# A Helical Minibinder for an HK97 gp10 Family Phage Protein

A phenylalanine beside a glycine-rich loop is the landmark of this binding site on an HK97 gp10 family phage protein from Alphaproteobacteria. Around it lie tryptophans, a strand with available backbone groups, and a helix bearing lysines and arginines.

Target sequence: MVQGLKEFNRRWTQIPKLVRQAAIETLEMNAEELVAAMRAVLPLDEIEIAWTWGTPPKGAMTLGKVGTSDRGLLITVYARADDFNPAWFEFGTGPRFTRAGRYTGQIPASPFFWPTYRAKKRRLKSRMTRNITKAIRNA

Starting binder, 66 residues: MDFNKNFDKIFLKPFYKDIQKHIAEHPEQKDHFKEKFKKMYEKDKDEMEEEELEVFLEFFKEEFGE

The predicted pose of the binder on its target:
């Protein structure tokens, strides 16, 4: 009945195994799409973009998470580079100076995260809704 | 079961937290970041849903005091 459906919708761990599996697969598809889209517009090959379940590698910059922390299904999309922080290239820098006041340049912005988030958000949410609805129907 | 519940909070809060860490490590760039986030807000505010706006404003107030 209506209350039973609401209780079911509030508790991820109470979802049938087939629906949980569909959610996991859809999250992985969403993560792959985000990674691929960001890789396509990266300013440098030295920036690695990847995803993992849970906690990213030490020193990586988090680009976003998909899933839900309430049920332990959380993918992290991240960036890392050996010699610099990828945030420098997303936002650029202002003018940079030595402690003596000498101008040493600035980094122009070459965004890879914000354009991807804006372009993909609706599709990621729609894919989740569609795939979960399908799994519930087939369960 | 609404897997899209809190989508923007879950997605963006960790990103904003890492930006705050980056700014703390490079405080001379703080005003540059403030300007960039102001420009993003002005450009995108009509596309920002209520949850996304809430997360952004919380981050902005915490980091920049506004």
């Amino acid at each position: 009945m209506v209350q039973g459906l609401k209780e079911f919708n509030r508790r991820w761990t109470q979802i049938p195994k087939l629906v949980r599996q569909a959610a996991i697969e859809t999250l992985e598809m969403n993560a792959e799409e985000l990674v691929a889209a960001m890789r396509a517009v990266l300013p440098l090959d030295e920036i690695e973009i990847a995803w993992t379940w849970g906690t990213p590698p030490k020193g990586a910059m988090t680009l976003g998470k998909v899933g839900t922390s309430d049920r332990g299904l959380l993918i992290t999309v991240y960036a890392r580079a050996d010699d610099f922080n990828p945030a420098w290239f997303e936002f650029g820098t202002g003018p940079r100076f030595t402690r003596a006041g000498r101008y040493t340049g600035q980094i122009p912005a070459s965004p890879f995260f914000w354009p991807t988030y804006r372009a993909k958000k609706r599709r990621l949410k729609s894919r989740m809704t569609r795939n979960i609805t399908k799994a519930i129907r087939n369960a | 079961m609404d897997f899209n519940k809190n989508f923007d909070k879950i997605f963006l809060k960790p990103f904003y937290k890492d930006i705050q860490k980056h700014i703390a490590e490079h405080p001379e760039q703080k005003d540059h970041f403030k300007e960039k986030f102001k420009k993003m807000y002005e450009k995108d505010k009509d596309e920002m849903e209520e949850e996304e706006l809430e997360v952004f404003l919380e981050f902005f107030k915490e980091e920049f005091g506004e």

All structures and changes in binding described here come from computer prediction rather than laboratory measurement. Each mutant is compared with the parent, the best design so far, and its swaps are kept only if it scores higher.

## The rims of the site

The mutant N4D/H22L scores above the starting design and becomes the parent. Binder D4 loses the asparagine's hydrogen bonds to target T129 and the K125 backbone. In helix 1, L22 stays against target N85 and W88 but leaves A87. Leucine may suit the tryptophan ring better than polar histidine does, though neither swap is tested alone.

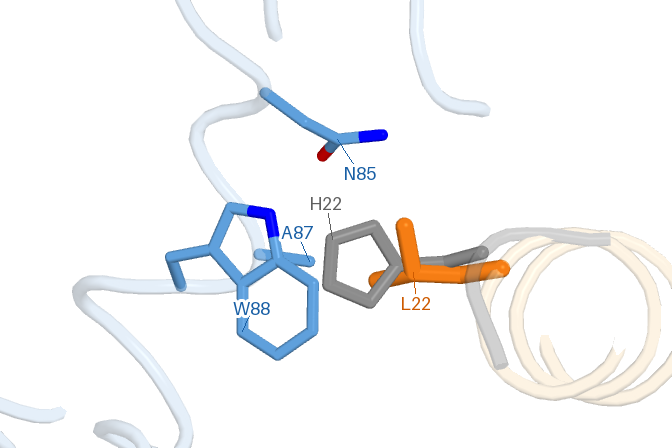
H22L beside target N85, A87 and W88, with the old side chain gray, the new one orange and target residues blue. Throughout, dashed lines are the polar contacts of just the one model drawn; the text counts only contacts that most of the models share.

With D4N/F33L/E50D, predicted binding is stronger, and all three swaps carry forward. Restored N4 recovers its hydrogen bonds and its contact with target M128, plausibly because an amide can donate hydrogen bonds where a carboxylate cannot. In helix 2, L33 keeps the contacts with target W88 and F91, while binder position 50 remains off the interface.

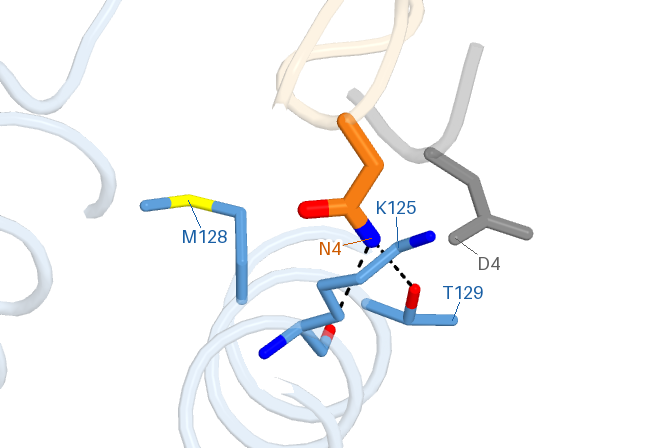
D4N with target K125, M128 and T129.

I10T/L22F/E47D has a negative predicted effect. Binder T10 still meets target K65, F22 adds target A87, and D47 forms salt bridges with target R118 and R122. These gains do not explain the decline, which may reflect contacts lost along helix 1, such as binder L12 with target W114.

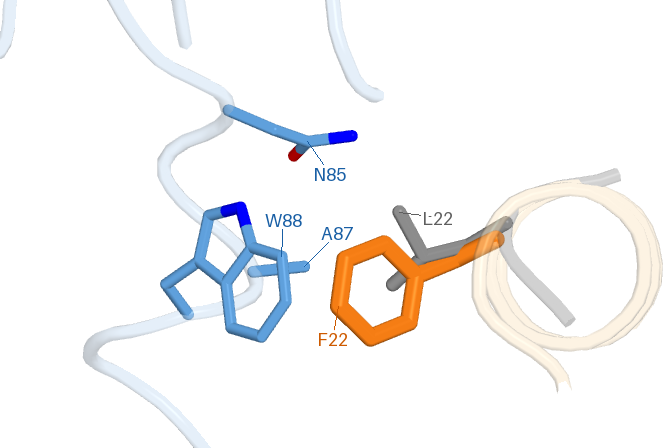
L22F with target N85, A87 and W88.

## The basic helix and its surroundings

F7L/E52Q scores below the parent. In helix 1, binder F7 lies against target Y117, K121, L124 and K125, and the smaller leucine no longer reaches L124. In helix 3, Q52 replaces salt bridges to target R118 and K121 with a hydrogen bond to K121. Either reduced packing or lost charge pairing could be responsible.

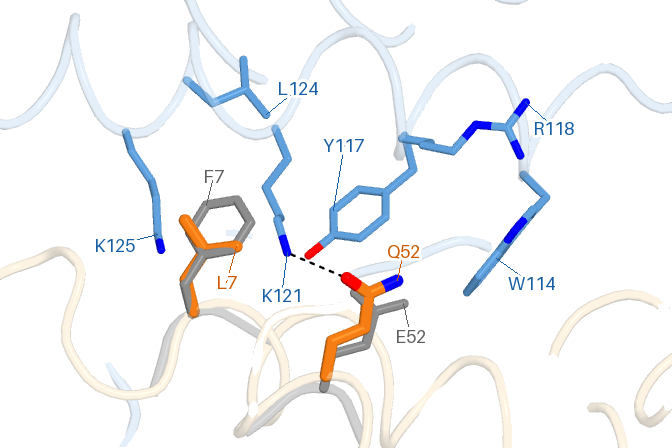
F7L/E52Q with target Y117, R118, K121, L124 and K125.

I19L/E49K leaves predicted binding about the same. L19, in helix 1, retains target F91 but loses M61, and the charge reversal at binder loop position 49 removes a salt bridge to target K125. Neither lost contact appears essential, although new ones elsewhere may compensate.

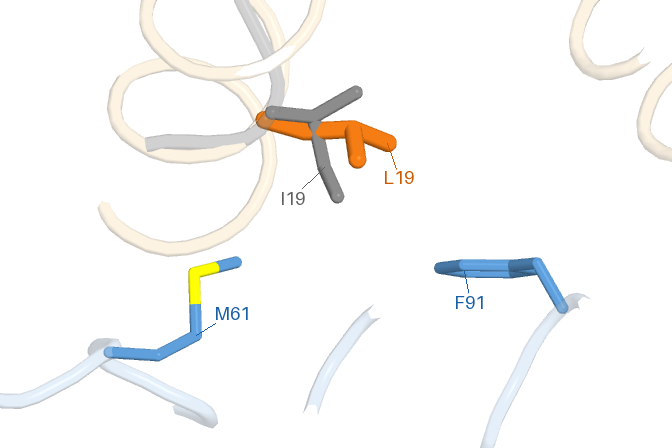
I19L with target M61 and F91.

For F7D/Q29N, predicted binding is much weaker. Of the ring's former target partners, D7 keeps only K125. In helix 2, N29 preserves the hydrogen bond to the target's G94 backbone but loses T93. Aspartate is probably a poor substitute for a broad nonpolar ring, and shortening position 29 may add to the cost.

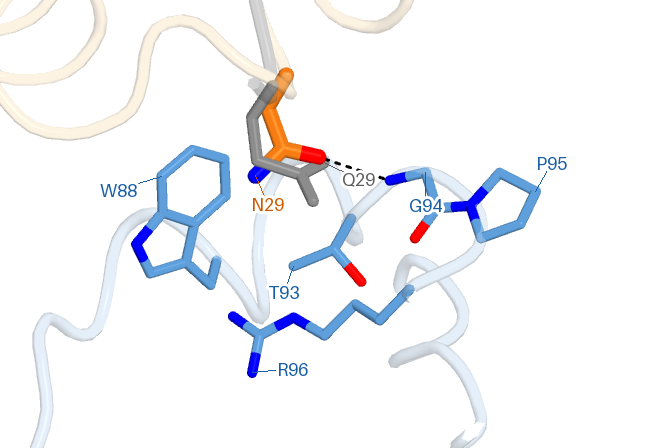
Q29N with target W88, T93 and G94.

N4D/F7Q/F37K falls far below the parent. D4 again loses its hydrogen bonds, Q7 leaves the target's basic helix for the G67 backbone, and K37, in helix 2, gives up target F91. Since N4D appeared earlier in an improved mutant, removal of the aromatic rings is the likelier cause.

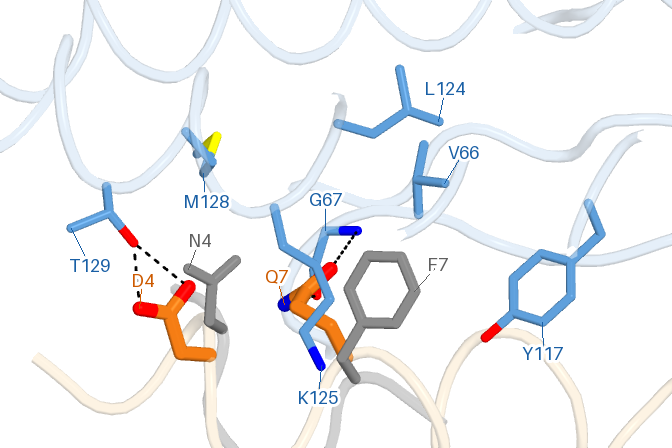
F7Q and N4D with target G67, Y117, L124, K125 and T129.

## The aromatic center and the adjoining loop

The predicted effect of F15V/M48E is roughly neutral. Binder F15, in helix 1, nestles among target M61, L63, F91, F113 and W114. Valine keeps L63 and F113 and adds T62, while binder loop position 48 loses only a glancing contact with target R118. Binder F37 now reaches target W114, perhaps offsetting the missing ring.

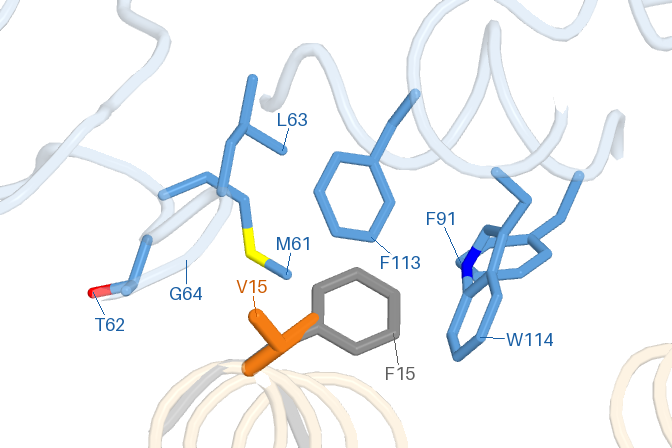
F15V with target M61, T62, L63, F91, F113 and W114.

H26N/Q29E/D31E scores about level with the parent. Binder loop residue N26 still meets target W88, and E31 has no lasting target contact. E29 preserves glutamine's contacts with target W88, T93 and G94 and adds a salt bridge to R96. Length may therefore matter more than charge here.

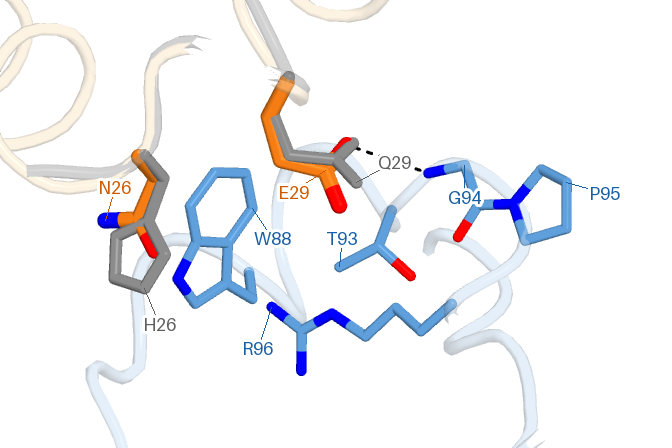
Q29E and H26N with target W88, T93, G94 and R96.

I10T/F15I weakens predicted binding. T10 remains beside target K65, while I15 trades target M61, F91 and W114 for T62 and G64. Valine was tolerated with similar losses, so suspicion falls partly on I10T, which reduces nonpolar surface and also appeared in an earlier lower-scoring mutant.

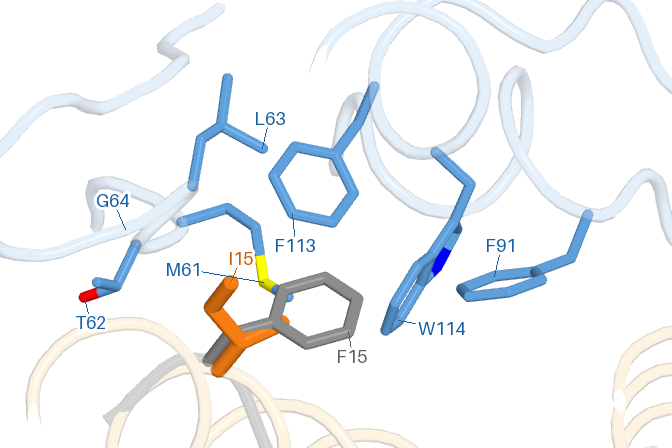
F15I with target M61, T62, G64, F91 and W114.

D18K/H32T has a large negative predicted effect. K18, in helix 1, loses the aspartate's hydrogen bond to the target's T62 backbone. In helix 2, H32 bonds to the backbone of target F91 and G92, whereas the shorter threonine merely grazes T93 and G94. Both swaps remove bonds to the target's main chain, which may be important anchors.

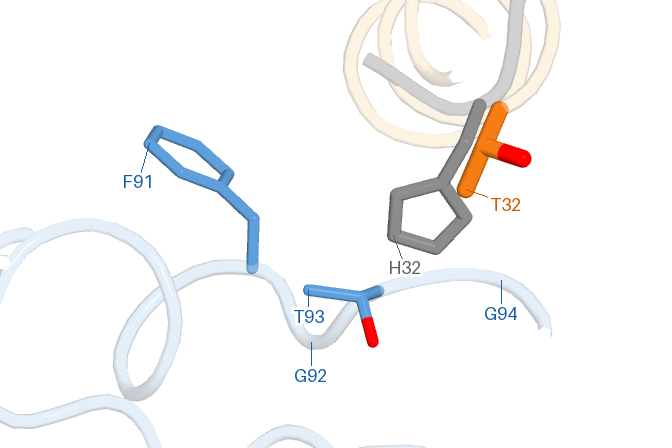
H32T with target F91, G92, T93 and G94.

Predicted binding is far weaker for F11E/F15Q. Binder F11, in helix 1, sits among target L34, V66, F113 and Y117, with a main-chain hydrogen bond to K65. Glutamate makes only faint contacts, Q15 lies along the target strand, and the whole binder shifts. The hydrophobic center probably cannot accommodate this pair of polar groups.

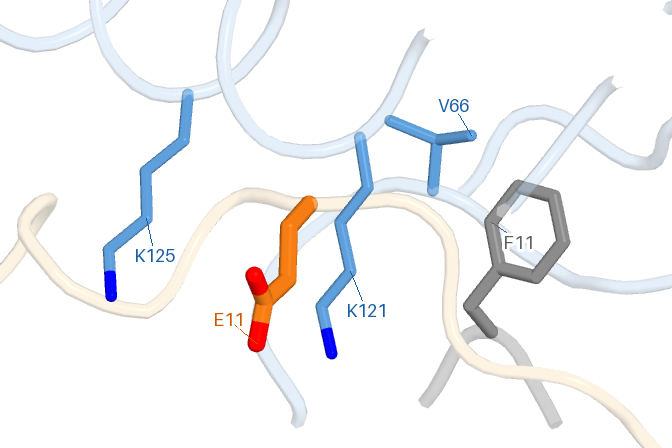
F11E with target V66, K121 and K125, the old binder laid onto the new pose.

## The surfaces around the target's tryptophans

K43R/F59W scores above the parent and takes its place. In helix 2, R43 just brushes target W114, while position 59, in helix 3, has no stable target contact before or after. Elsewhere, binder F3 gains target R71 and binder F37 gains target W114. The swapped residues' own contacts explain little, so the benefit may be indirect.

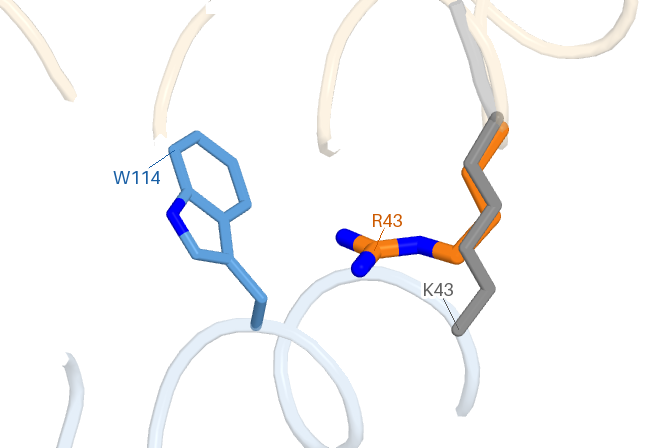
K43R with target W114.

With F15W/D44L, the predicted effect is strongly negative. W15 gains target E90 but loses W114, and L44, in helix 2, exchanges a salt bridge to target R118 for nonpolar contact with W114 and R118. Binder F7, F11 and I19 also shed contacts, suggesting that the larger ring displaces helix 1, though the lost charge may matter too.

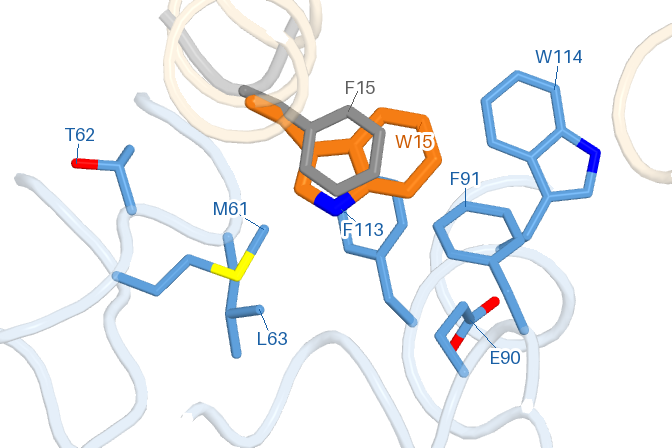
F15W with target M61, L63, E90, F91, F113 and W114.

F7E/D8I scores far below the parent. E7 forms a salt bridge with target K125 but abandons Y117, K121 and L124. Its neighbor I8 meets target L27 and M128, replacing the aspartate's hydrogen bond to Y117 and salt bridge to K121. The new charge pair apparently cannot make up for these losses.

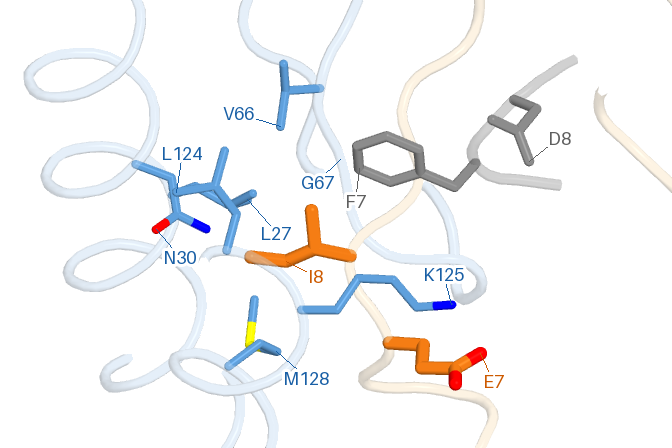
F7E/D8I with target L27, L124, K125 and M128, the old binder laid onto the new pose.

Predicted binding is essentially unchanged by E47D/D50E. Binder position 47, in helix 2, loses a marginal contact with target R118, and position 50 stays clear of the target. Both swaps conserve charge at peripheral positions, which probably explains the tolerance.

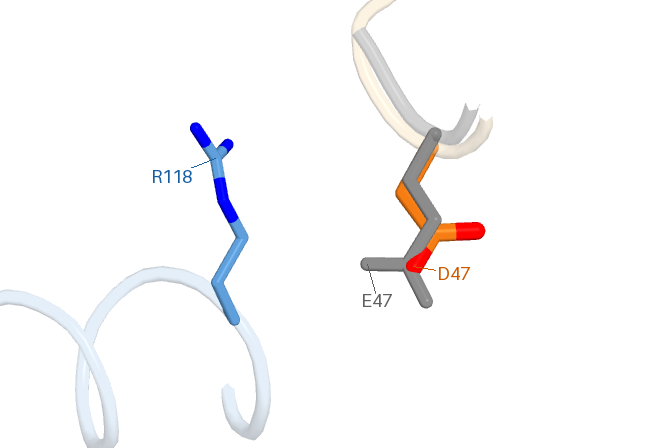
E47D with target R118.

Q29D/R43Q makes predicted binding much weaker. D29 gains a salt bridge to target R96 but loses T93 and the G94 backbone bond, while Q43 loses the light touch on target W114. Glutamate formed the same bridge while keeping its hold on the loop, so aspartate may simply be too short. A contribution from R43Q cannot be excluded.

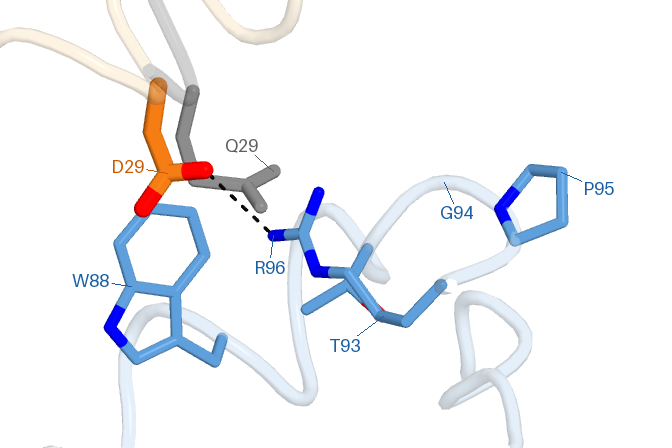
Q29D with target W88, T93, G94 and R96.

The mutant L12I/I19M scores below the parent. In helix 1, I12 keeps target W114 and Y117 but loses F113, while M19 retains target M61 and F91. Isoleucine branches closer to the backbone than leucine and may fit less well, although methionine's flexibility could also carry a cost.

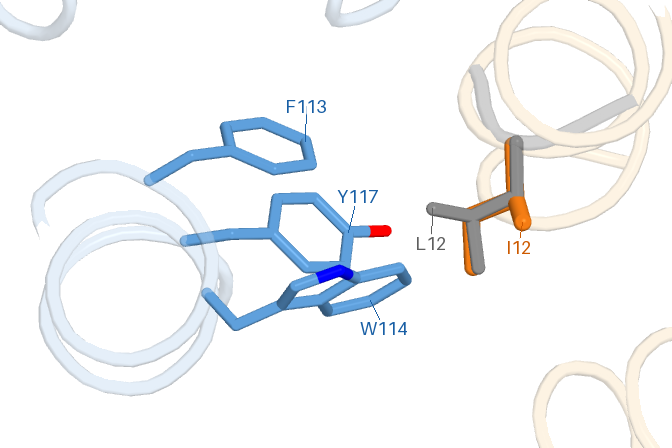
L12I with target F113, W114 and Y117.

## The whole interface

The best design carries H22L/F33L/K43R/E50D/F59W. It scores far above the start, and its interface is predicted with confidence.

Final sequence: MDFNKNFDKIFLKPFYKDIQKLIAEHPEQKDHLKEKFKKMYERDKDEMEDEELEVFLEWFKEEFGE

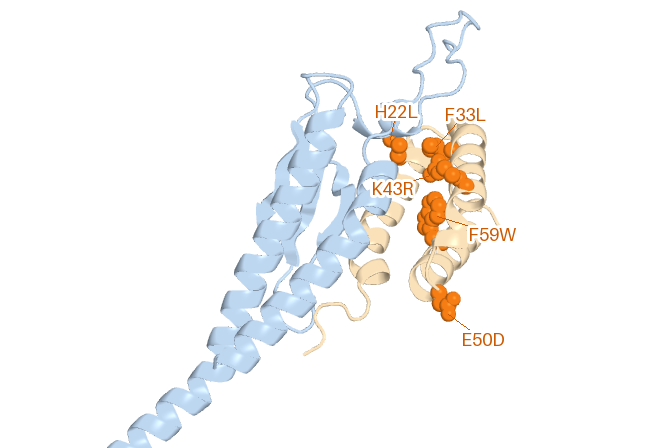
The final complex, with the target pale blue, the binder pale orange and side chains that differ from the start as orange spheres.

Because the swaps came in groups, preferences at single positions remain inferences. The predictions favor a nonpolar face on binder helix 1: F7 against the target's basic helix, F11 in the hydrophobic center, and I10 and L12 alongside. Binder position 15 suits phenylalanine and can tolerate valine. Binder L22, L33 and F37 extend this nonpolar cover over target W88, F91 and W114. Binder R43 and W59 are favored as a pair, for unclear reasons.

Around that core, the predictions favor polar side chains that reach the target's backbone: binder N4, D18, H32, and glutamine or glutamate at 29. Acidic binder residues at 8, 44 and 52 complement target R118 and K121. The changes to avoid in the binder are polar replacements for its interface phenylalanines, tryptophan at 15, shorter side chains at 29 or 32, and new salt bridges made at the expense of packing or backbone hydrogen bonds.